We start with an antibody Fv that sits against a bacterial DUF4037 domain-containing protein, holding it mainly through the three heavy-chain CDR loops.

Here is the target: MKNFRLLTGNLPSYDKQILKALNRGDLVSVNHRISAFIESYFDIIFAVNELTHPGEKRMIDYAKEHAKFLPKDFEENMNELLSSIGSNINDVENNLKTIIKNLEDII

And here is the starting design: VH: EVQLVESGGGLVRPGRSLRLSCTVSGFGNVIGRISWVRQAPGKGLEWISFIQSKSYGGTKEYAASVKGRFTISRDDSKNIAYLQMNSLKTEDTAVYYCTRDTKYYSEDGSLYIMRVWGQGTTVTVSS VL: DIQMTQSPSSLSASVGDRVTITCRTSQDIRTLLAWYQQKPGKAPKLLIFDASTLMTGVPSRFSGSGSGTVFTLTISSLQPEDFAAYYCQQAYTTRYTFGQGTRLEIK

Modelled complex:
Amino acid sequence: MKNFRLLTGNLPSYDKQILKALNRGDLVSVNHRISAFIESYFDIIFAVNELTHPGEKRMIDYAKEHAKFLPKDFEENMNELLSSIGSNINDVENNLKTIIKNLEDII
Amino acid sequence: EVQLVESGGGLVRPGRSLRLSCTVSGFGNVIGRISWVRQAPGKGLEWISFIQSKSYGGTKEYAASVKGRFTISRDDSKNIAYLQMNSLKTEDTAVYYCTRDTKYYSEDGSLYIMRVWGQGTTVTVSS
Amino acid sequence: DIQMTQSPSSLSASVGDRVTITCRTSQDIRTLLAWYQQKPGKAPKLLIFDASTLMTGVPSRFSGSGSGTVFTLTISSLQPEDFAAYYCQQAYTTRYTFGQGTRLEIK
Repeated sequence: MKNFRLLTGNLPSYDKQILKALNRGDLVSVNHRISAFIESYFDIIFAVNELTHPGEKRMIDYAKEHAKFLPKDFEENMNELLSSIGSNINDVENNLKTIIKNLEDII
Repeated sequence: EVQLVESGGGLVRPGRSLRLSCTVSGFGNVIGRISWVRQAPGKGLEWISFIQSKSYGGTKEYAASVKGRFTISRDDSKNIAYLQMNSLKTEDTAVYYCTRDTKYYSEDGSLYIMRVWGQGTTVTVSS
Repeated sequence: DIQMTQSPSSLSASVGDRVTITCRTSQDIRTLLAWYQQKPGKAPKLLIFDASTLMTGVPSRFSGSGSGTVFTLTISSLQPEDFAAYYCQQAYTTRYTFGQGTRLEIK
């Protein structure tokens, strides 16, 4: 379901779940919550662009090729988020804020 | 998809006030950046105001024709943007549309485009 | 504020005709211009943004061109559904402005 509030909001959203798991050092949980975040993130991008979702294979390349409306720096943002398991929590928090802001811009 | 519904239009006397609402739905009811555009009977489009998303500090801008009389605001918990229209004049008679503005990154810079429009609500200012 | 002047203000044409509408701006706005179509009783619909980029679902008979201070919207082979009002709009400054509109009627 294309729902921005899964990424961020007042209830436990994926951004808050990622930060909470990072704070307690639970790297397996961090990985699971980042995957859920990315799934919802791309669901929104494909919906904004009226694209049929290609499945999980090569989502970045597909979006680059077919989407007219992409978040600023989306590829760099996704690569950085995927590499953030075990990273400094402040860096991850700042990256998530940037990712969410840039996605909101194109909705 | 994003949908916008305006409400609050009606008939009012000059000098009075009216508040319009723009209710946003879709994508978990993200408001984002909202503009108001009006169209007087038989006339063209006139942009009148925007309010930025909270991510940009909720900054506002107004067309000269309404600055000082109109106030745009937002309530993100209700997914509503408002246009408070004070000191109404007969020339404010129009259909009022709200838009959800989308940011696009061009080679020549970035711009906001009025991608999604509501159906409009009619304001008539008459003695 | 940036002045936007459309020409012609109104025009009659037949199905199949090539139609060109011009938008002139009072200052250089680079390519930061959009075109809208509006049918009677309906909200405007975005056709073209960034001077020449077609919105998803807009027929390829529509095209936009220009940069700086002169922009054109062209319909290469007019169809019955294209009879509408057309507006240009600059997105260069924070106080957006529209052209006065062009009303396209069937001959």

Every structure and every change in binding I describe is a computed prediction, and none has been checked by measurement. Residues are numbered sequentially along each chain, not by an antibody scheme.

In CDR-H1, heavy-chain F27 lies in a largely hydrophobic patch around target I44, A47 and V48. CDR-H2 meets the helix carrying target K101, E104 and D105, and CDR-H3 hydrogen-bonds to the backbone at the end of that helix. Side chains from both antibody chains gather around F69, in a target loop. Each mutant is made from the best design so far, which I call the template.

The first mutant has two heavy-chain swaps, F to W at position 27 and R to W at position 115. F27 touches target K2, I44, A47, V48 and I107, while R115 lies against target F69 and hydrogen-bonds to the V48 backbone. With this pair, predicted binding suffers badly. No reliable pose emerges. Tryptophan may be too bulky at either site, but we cannot separate the two.

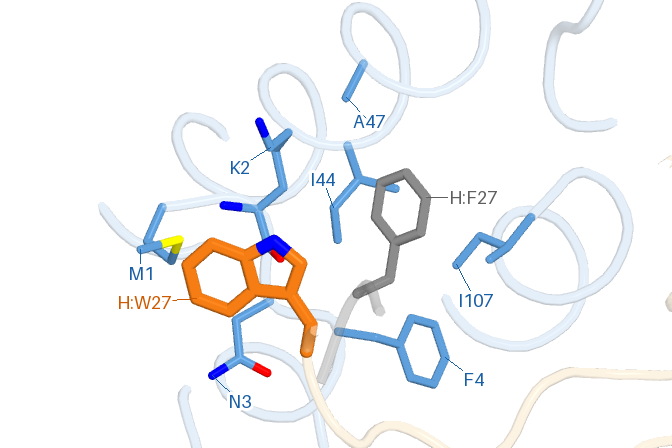
Heavy-chain F to W at position 27, overlaid on the template's pose, with the old side chain gray, the new one orange and target residues including K2, I44 and I107 blue. Throughout, dashed lines are the polar contacts of just the one model drawn; the description keeps to bonds found in a majority of the models.

Next, on the heavy chain, come Y to I at position 56 and R to H at position 100. Y56 rests on target K101 and D105 and hydrogen-bonds to the latter; R100 bonds to the backbone of target E104 and I107. The swaps seem to hurt modelled binding. The pose is uncertain, but isoleucine has no hydroxyl, and histidine probably lacks the reach to bridge those backbone groups.

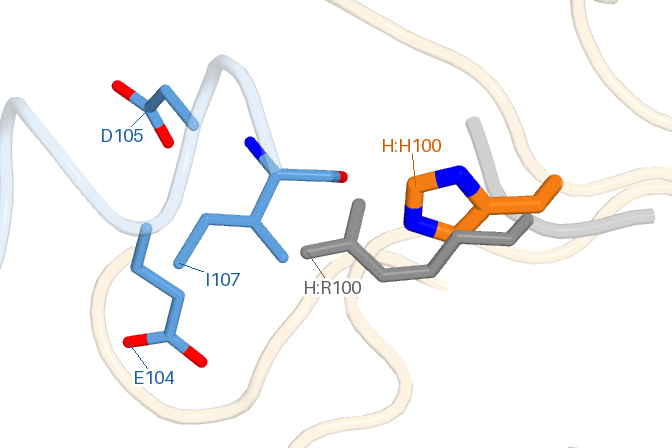
Heavy-chain R to H at position 100, beside target E104, D105 and I107.

Now take four heavy-chain swaps: F to Y at position 27, Y to T at 56, Y to V at 105 and I to R at 113. On the target, the old residues touch, respectively, the hydrophobic patch, K101 and D105, K72 and D105, and F69. The predicted consequence for complex formation is a large loss. With no dependable structure, I can only suggest that a hydroxyl in the patch or a charge beside target F69 is costly to bury.

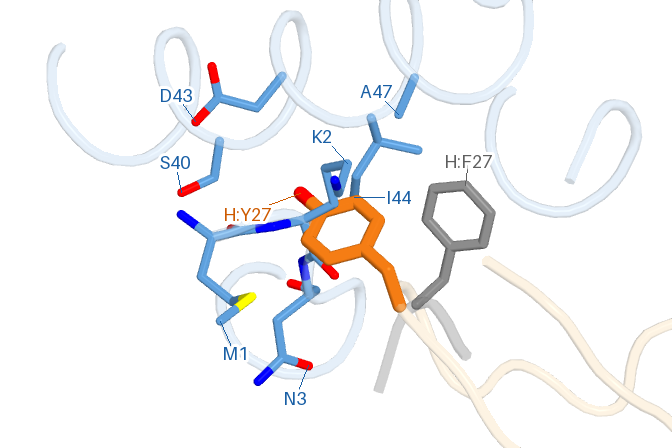
Heavy-chain F to Y at position 27, overlaid on the template's pose near target K2, D43, I44 and A47.

Our next mutant pairs heavy-chain Y to W at position 112 with light-chain A to L at position 91. The tyrosine only grazes target D105, and the alanine has no lasting target contact. Binding is expected to increase, so this becomes the template. Heavy-chain W112 now packs against target D105, and heavy-chain Y56 gains a hydrogen bond to target K101. The larger ring plausibly closes a gap, though the leucine could contribute indirectly.

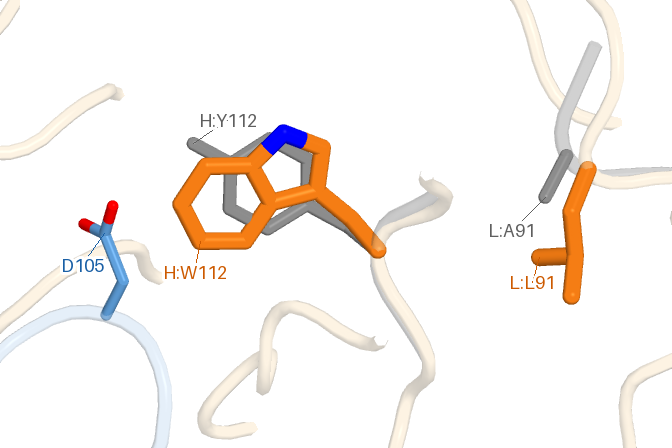
Heavy-chain Y to W at position 112 and light-chain A to L at position 91, with target D105.

Then we have heavy-chain Y to W at position 104 and R to S at position 115. Both old residues lean on target F69, and the arginine also bonds to the V48 backbone. Here computed binding suffers greatly. The complex has no trustworthy pose, but enlarging one neighbour of target F69 while shrinking another may spoil the fit around it.

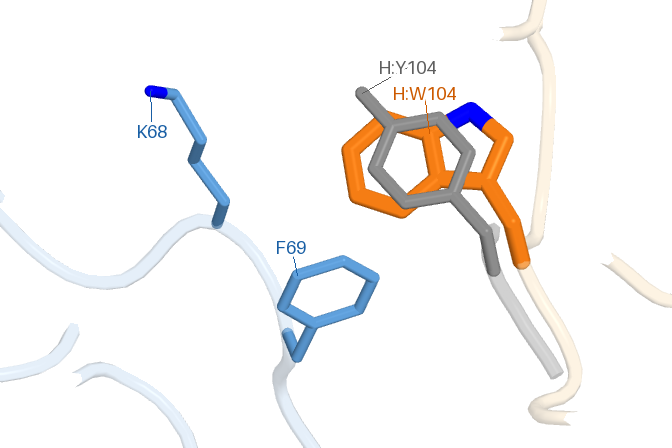
Heavy-chain Y to W at position 104, overlaid on the template's pose beside target K68 and F69.

Consider a single swap, heavy-chain N to G at position 29, where the template's asparagine just brushes target R5. It seems to help predicted binding, and it is carried forward. The glycine backbone hydrogen-bonds to target R5, and heavy-chain Y104 picks up target K68. Meanwhile heavy-chain S55 loses its bond to target E104, and heavy-chain R115 its packing against target V48. Glycine permits backbone angles that other residues find costly, which may let the loop settle.

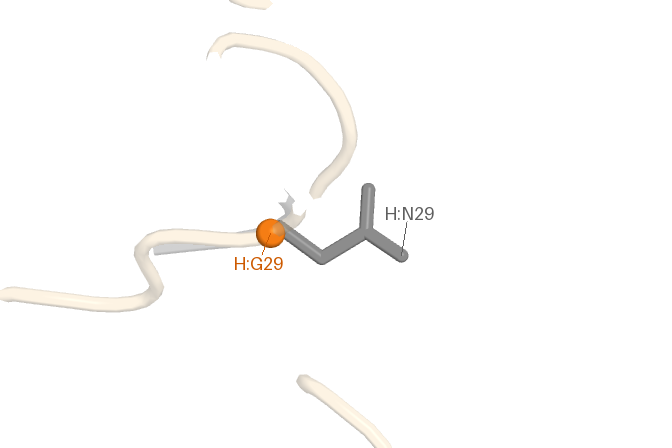
Heavy-chain N to G at position 29, with no target residue near enough to draw.

On the light chain, take T to K at position 53, where threonine is in glancing contact with target K68. The computed effect on complex formation is essentially nil, and the template stays. The lysine finds no steady partner, while heavy-chain R115 regains target V48 and heavy-chain Y104 releases target K68. This position is probably too peripheral for the charge to matter.

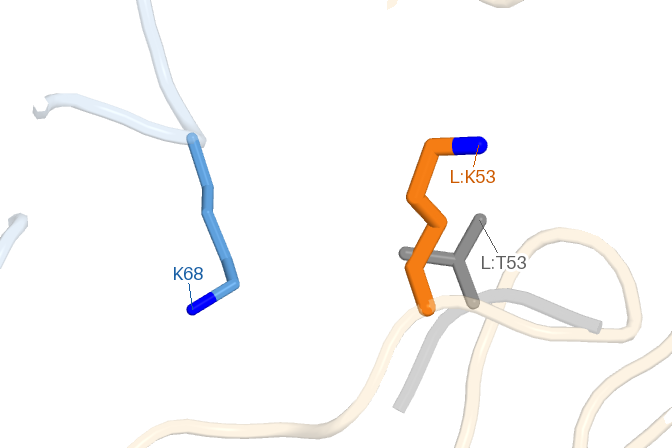
Light-chain T to K at position 53, near target K68.

The next mutant combines heavy-chain F to G at position 27, in the hydrophobic patch, with light-chain L to F at position 54, whose backbone bonds to target K68. Binding is expected to fall far below the template's. Light-chain F54 keeps that bond, but heavy-chain G27 merely skims target M1 and I107. Heavy-chain T102 also loses its bond to target I107, and light-chain M55 leaves target F69. Emptying the patch is the likeliest cause, although it is not tested alone.

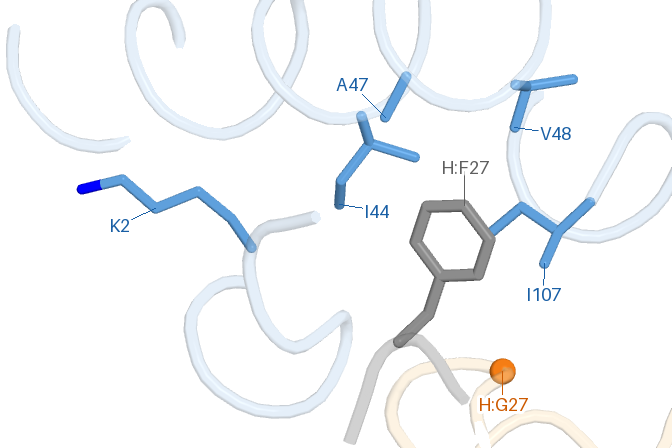
Heavy-chain F to G at position 27, among target K2, I44, A47, V48 and I107.

Now we have heavy-chain G to N at position 29, Y to V at 105 and E to D at 107, plus light-chain T to S at 93. The glycine bonds to target R5, the tyrosine lies against target K72, and the others have no regular target contact. With these, predicted binding suffers severely. Heavy-chain N29 keeps the backbone bond, but the valine loses target K72, and the other two remain out of contact. Lost packing or a less flexible CDR-H1 could be responsible.

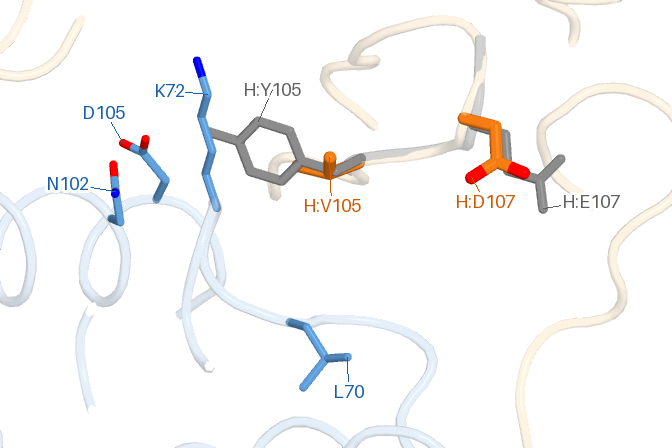
Heavy-chain Y to V at position 105 and E to D at position 107, with target L70, K72, N102 and D105.

Another mutant carries heavy-chain V to F at position 30, R to K at 100 and D to E at 101, with light-chain F to W at 49. On the target, the valine touches F4, E104 and I107, the arginine bonds to the E104 and I107 backbone, the aspartate grazes D105 and I107, and the phenylalanine meets F69. The set seems to hurt modelled binding a great deal, and leaves no convincing pose. Lysine may fail to replace arginine's forked hydrogen bonding, or the bigger rings may crowd the interface.

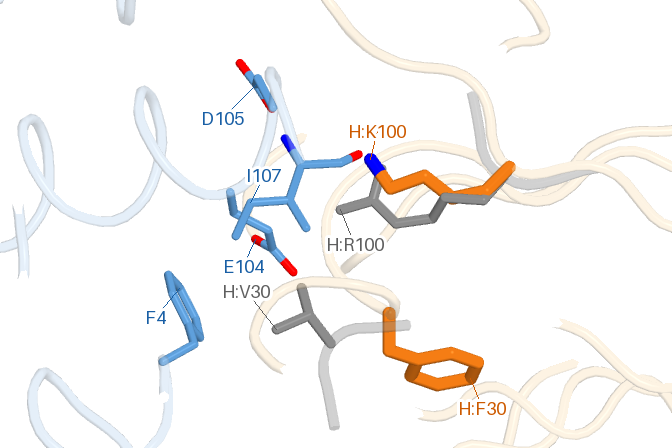
Heavy-chain R to K at position 100 and V to F at position 30, overlaid on the template's pose near target F4, E104 and I107.

Next are heavy-chain G to S at position 28, S to V at 55 and Y to F at 105, along with light-chain F to W at 49. The glycine lightly touches target K2, N3 and R5; the others rest on target K101, K72 and F69, respectively. For complex formation, the prediction is a large loss. The placement is too uncertain to reveal which swap is responsible.

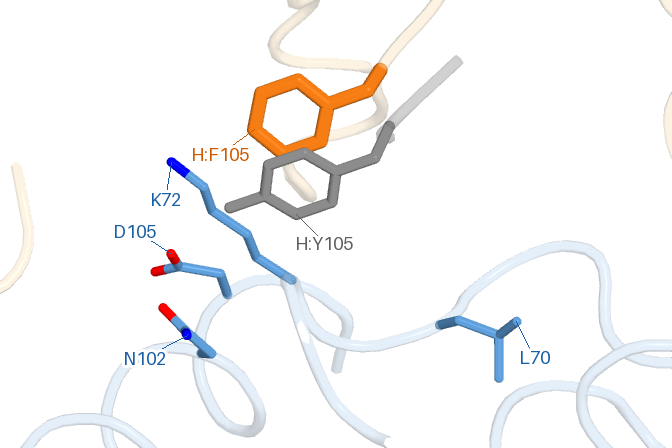
Heavy-chain Y to F at position 105, overlaid on the template's pose near target L70, K72 and D105.

Within the heavy chain, take G to D at position 28, S to T at 53, I to A at 113 and R to K at 115. The glycine skims the target's N-terminal stretch and the serine skims target E104, while the isoleucine and arginine both press on target F69. Binding is expected to decrease sharply from the template. No pose is secure, but smaller side chains could leave target F69 poorly covered.

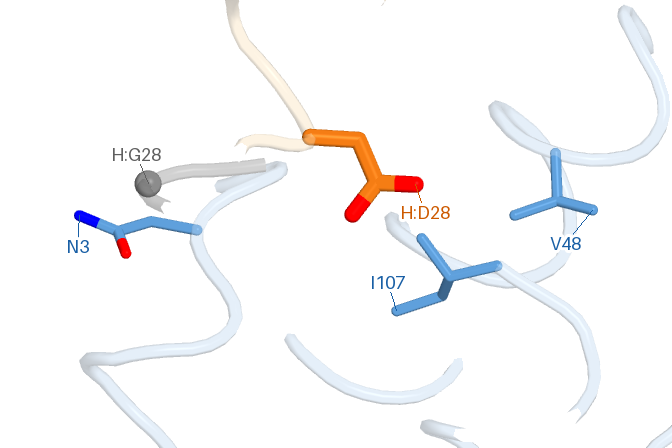
Heavy-chain G to D at position 28, overlaid on the template's pose with target N3, V48 and I107.

Then come heavy-chain G to L at position 28, G to N at 29 and Y to D at 105, with light-chain T to V at 53. The glycines sit by target R5, the tyrosine rests on target K72, and the threonine brushes target K68. On this combination, computed binding suffers heavily. Heavy-chain L28 reaches target L7 and I44, but heavy-chain N29 lacks the bond to target R5, and heavy-chain F27 and V30 lose their contacts with target F4. The new aspartate hardly meets target K72, and the light-chain valine has no steady contact. The leucine may win its contacts by pulling CDR-H1 out of place.

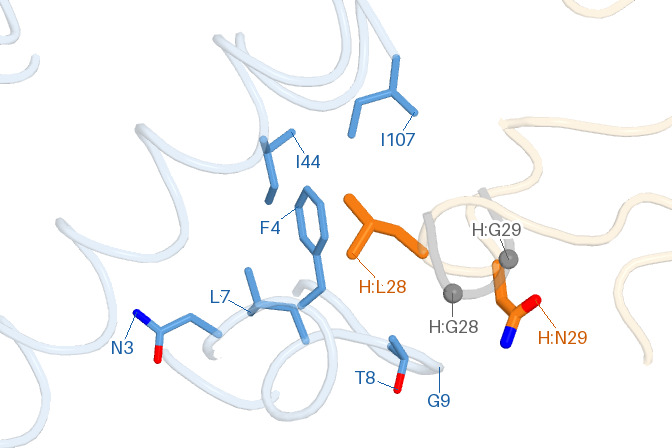
Heavy-chain G to L at position 28 and G to N at position 29, near target F4, L7, G9 and I44.

Now pair heavy-chain G to K at position 28 with light-chain L to I at position 54. The glycine grazes target K2, N3 and R5, and the leucine's backbone bonds to target K68. These swaps seem to do great harm to predicted binding. There is no reliable structure, but a long side chain may not fit where the glycine sits, particularly a positive one near target K2 and R5.

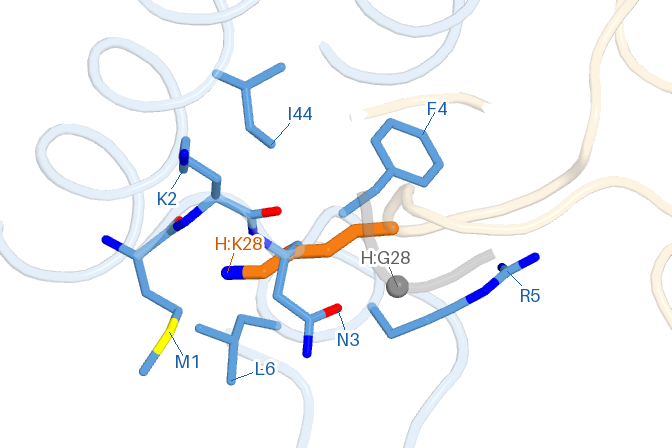
Heavy-chain G to K at position 28, overlaid on the template's pose near target K2, N3, F4 and R5.

Heavy-chain L to Y at position 111 changes a residue with no persistent target contact. The predicted consequence for the complex is no real difference, so the template stands. The tyrosine also stays off the target. Heavy-chain K103 gains a salt bridge to target D105, while heavy-chain Y104 loses target K68 and heavy-chain R115 its bond to target V48. These shifts may cancel.

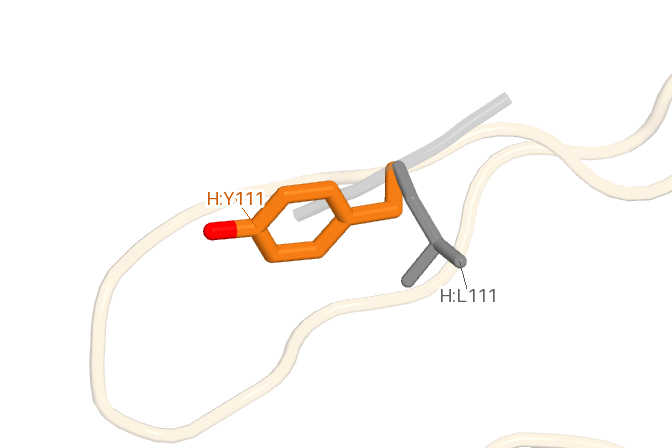
Heavy-chain L to Y at position 111, with no target residue close enough to show.

Next is heavy-chain R to N at position 115, where arginine bonds to the target's V48 backbone and lies against F69. Binding is expected to drop steeply relative to the template. No dependable pose results, but this mutant isolates the position. Since the previous mutant loses that hydrogen bond at little apparent cost, arginine's long reach across target F69, or its charge, probably matters more.

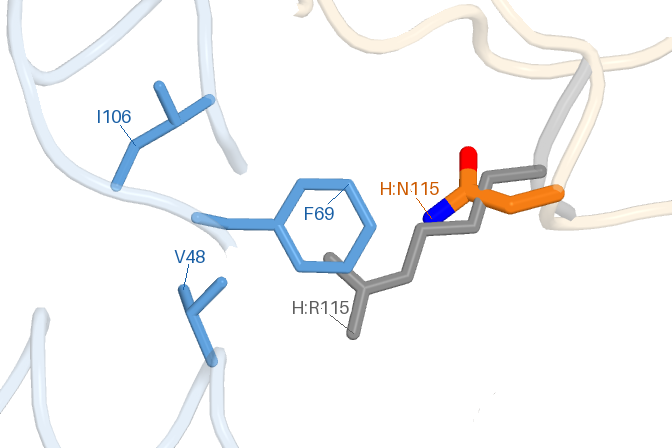
Heavy-chain R to N at position 115, overlaid on the template's pose with target V48, F69 and I106.

Now consider heavy-chain G to Y at position 58, Y to V at 105 and L to Y at 111, with light-chain Y to W at 96. Only heavy-chain Y105 has a steady target contact, with K72. With these swaps, predicted binding improves, and the mutant becomes the template. This time the valine holds on to target K72, while the other three remain off the target. Heavy-chain K103 gains a salt bridge to target D105, though it also nears the like-charged target K101. That bridge appears with heavy-chain Y111 alone without a gain, so the contacts do not fully explain this result.

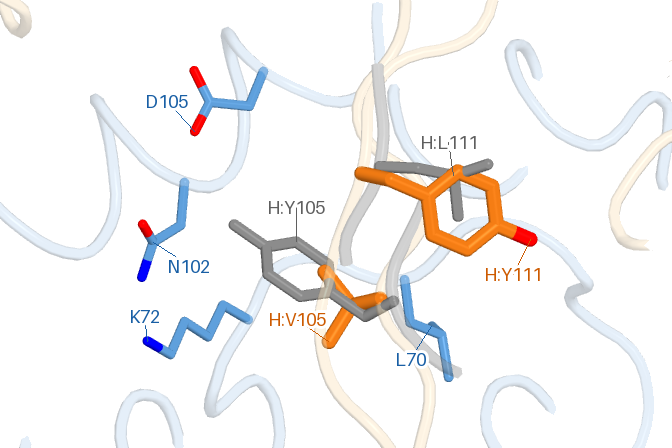
Heavy-chain Y to V at position 105 and L to Y at position 111, with target L70, K72, N102 and D105.

That mutant is the best design overall, and it is predicted to bind far better than the start. It carries heavy-chain G29, Y58, V105, Y111 and W112, and light-chain L91 and W96.

Here is its sequence: VH: EVQLVESGGGLVRPGRSLRLSCTVSGFGGVIGRISWVRQAPGKGLEWISFIQSKSYGYTKEYAASVKGRFTISRDDSKNIAYLQMNSLKTEDTAVYYCTRDTKYVSEDGSYWIMRVWGQGTTVTVSS VL: DIQMTQSPSSLSASVGDRVTITCRTSQDIRTLLAWYQQKPGKAPKLLIFDASTLMTGVPSRFSGSGSGTVFTLTISSLQPEDFAAYYCQQLYTTRWTFGQGTRLEIK

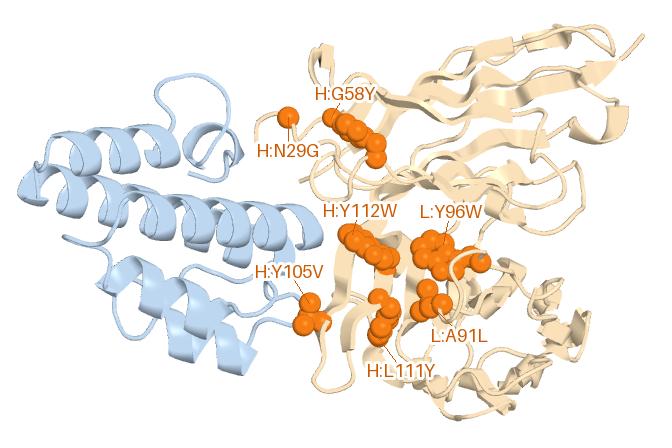
The whole final complex, with the target pale blue, the binder pale orange and the side chains that differ from the start as orange spheres.

So what does this target want? The predictions favor phenylalanine at heavy-chain 27 to fill the hydrophobic patch, followed by glycines at 28 and 29 and a compact valine at 30. Around the end of the target's last helix, they favor hydrogen-bond donors at heavy-chain Y56, R100 and T102, with heavy-chain K103 and a broad ring at heavy-chain 112 against target D105. Around target F69, they favor a close shell of aromatic and aliphatic groups from heavy-chain Y104, I113 and R115 and light-chain F49 and M55.

There is room to vary light-chain 53 and heavy-chain 111, while valine at heavy-chain 105 appears in both gains and losses. The predictions argue against resizing heavy-chain F27, adding a side chain at heavy-chain 28, or replacing heavy-chain R100 or R115. Of those warnings, only the one for R115 rests on a single swap; the others are inferred from swaps made together.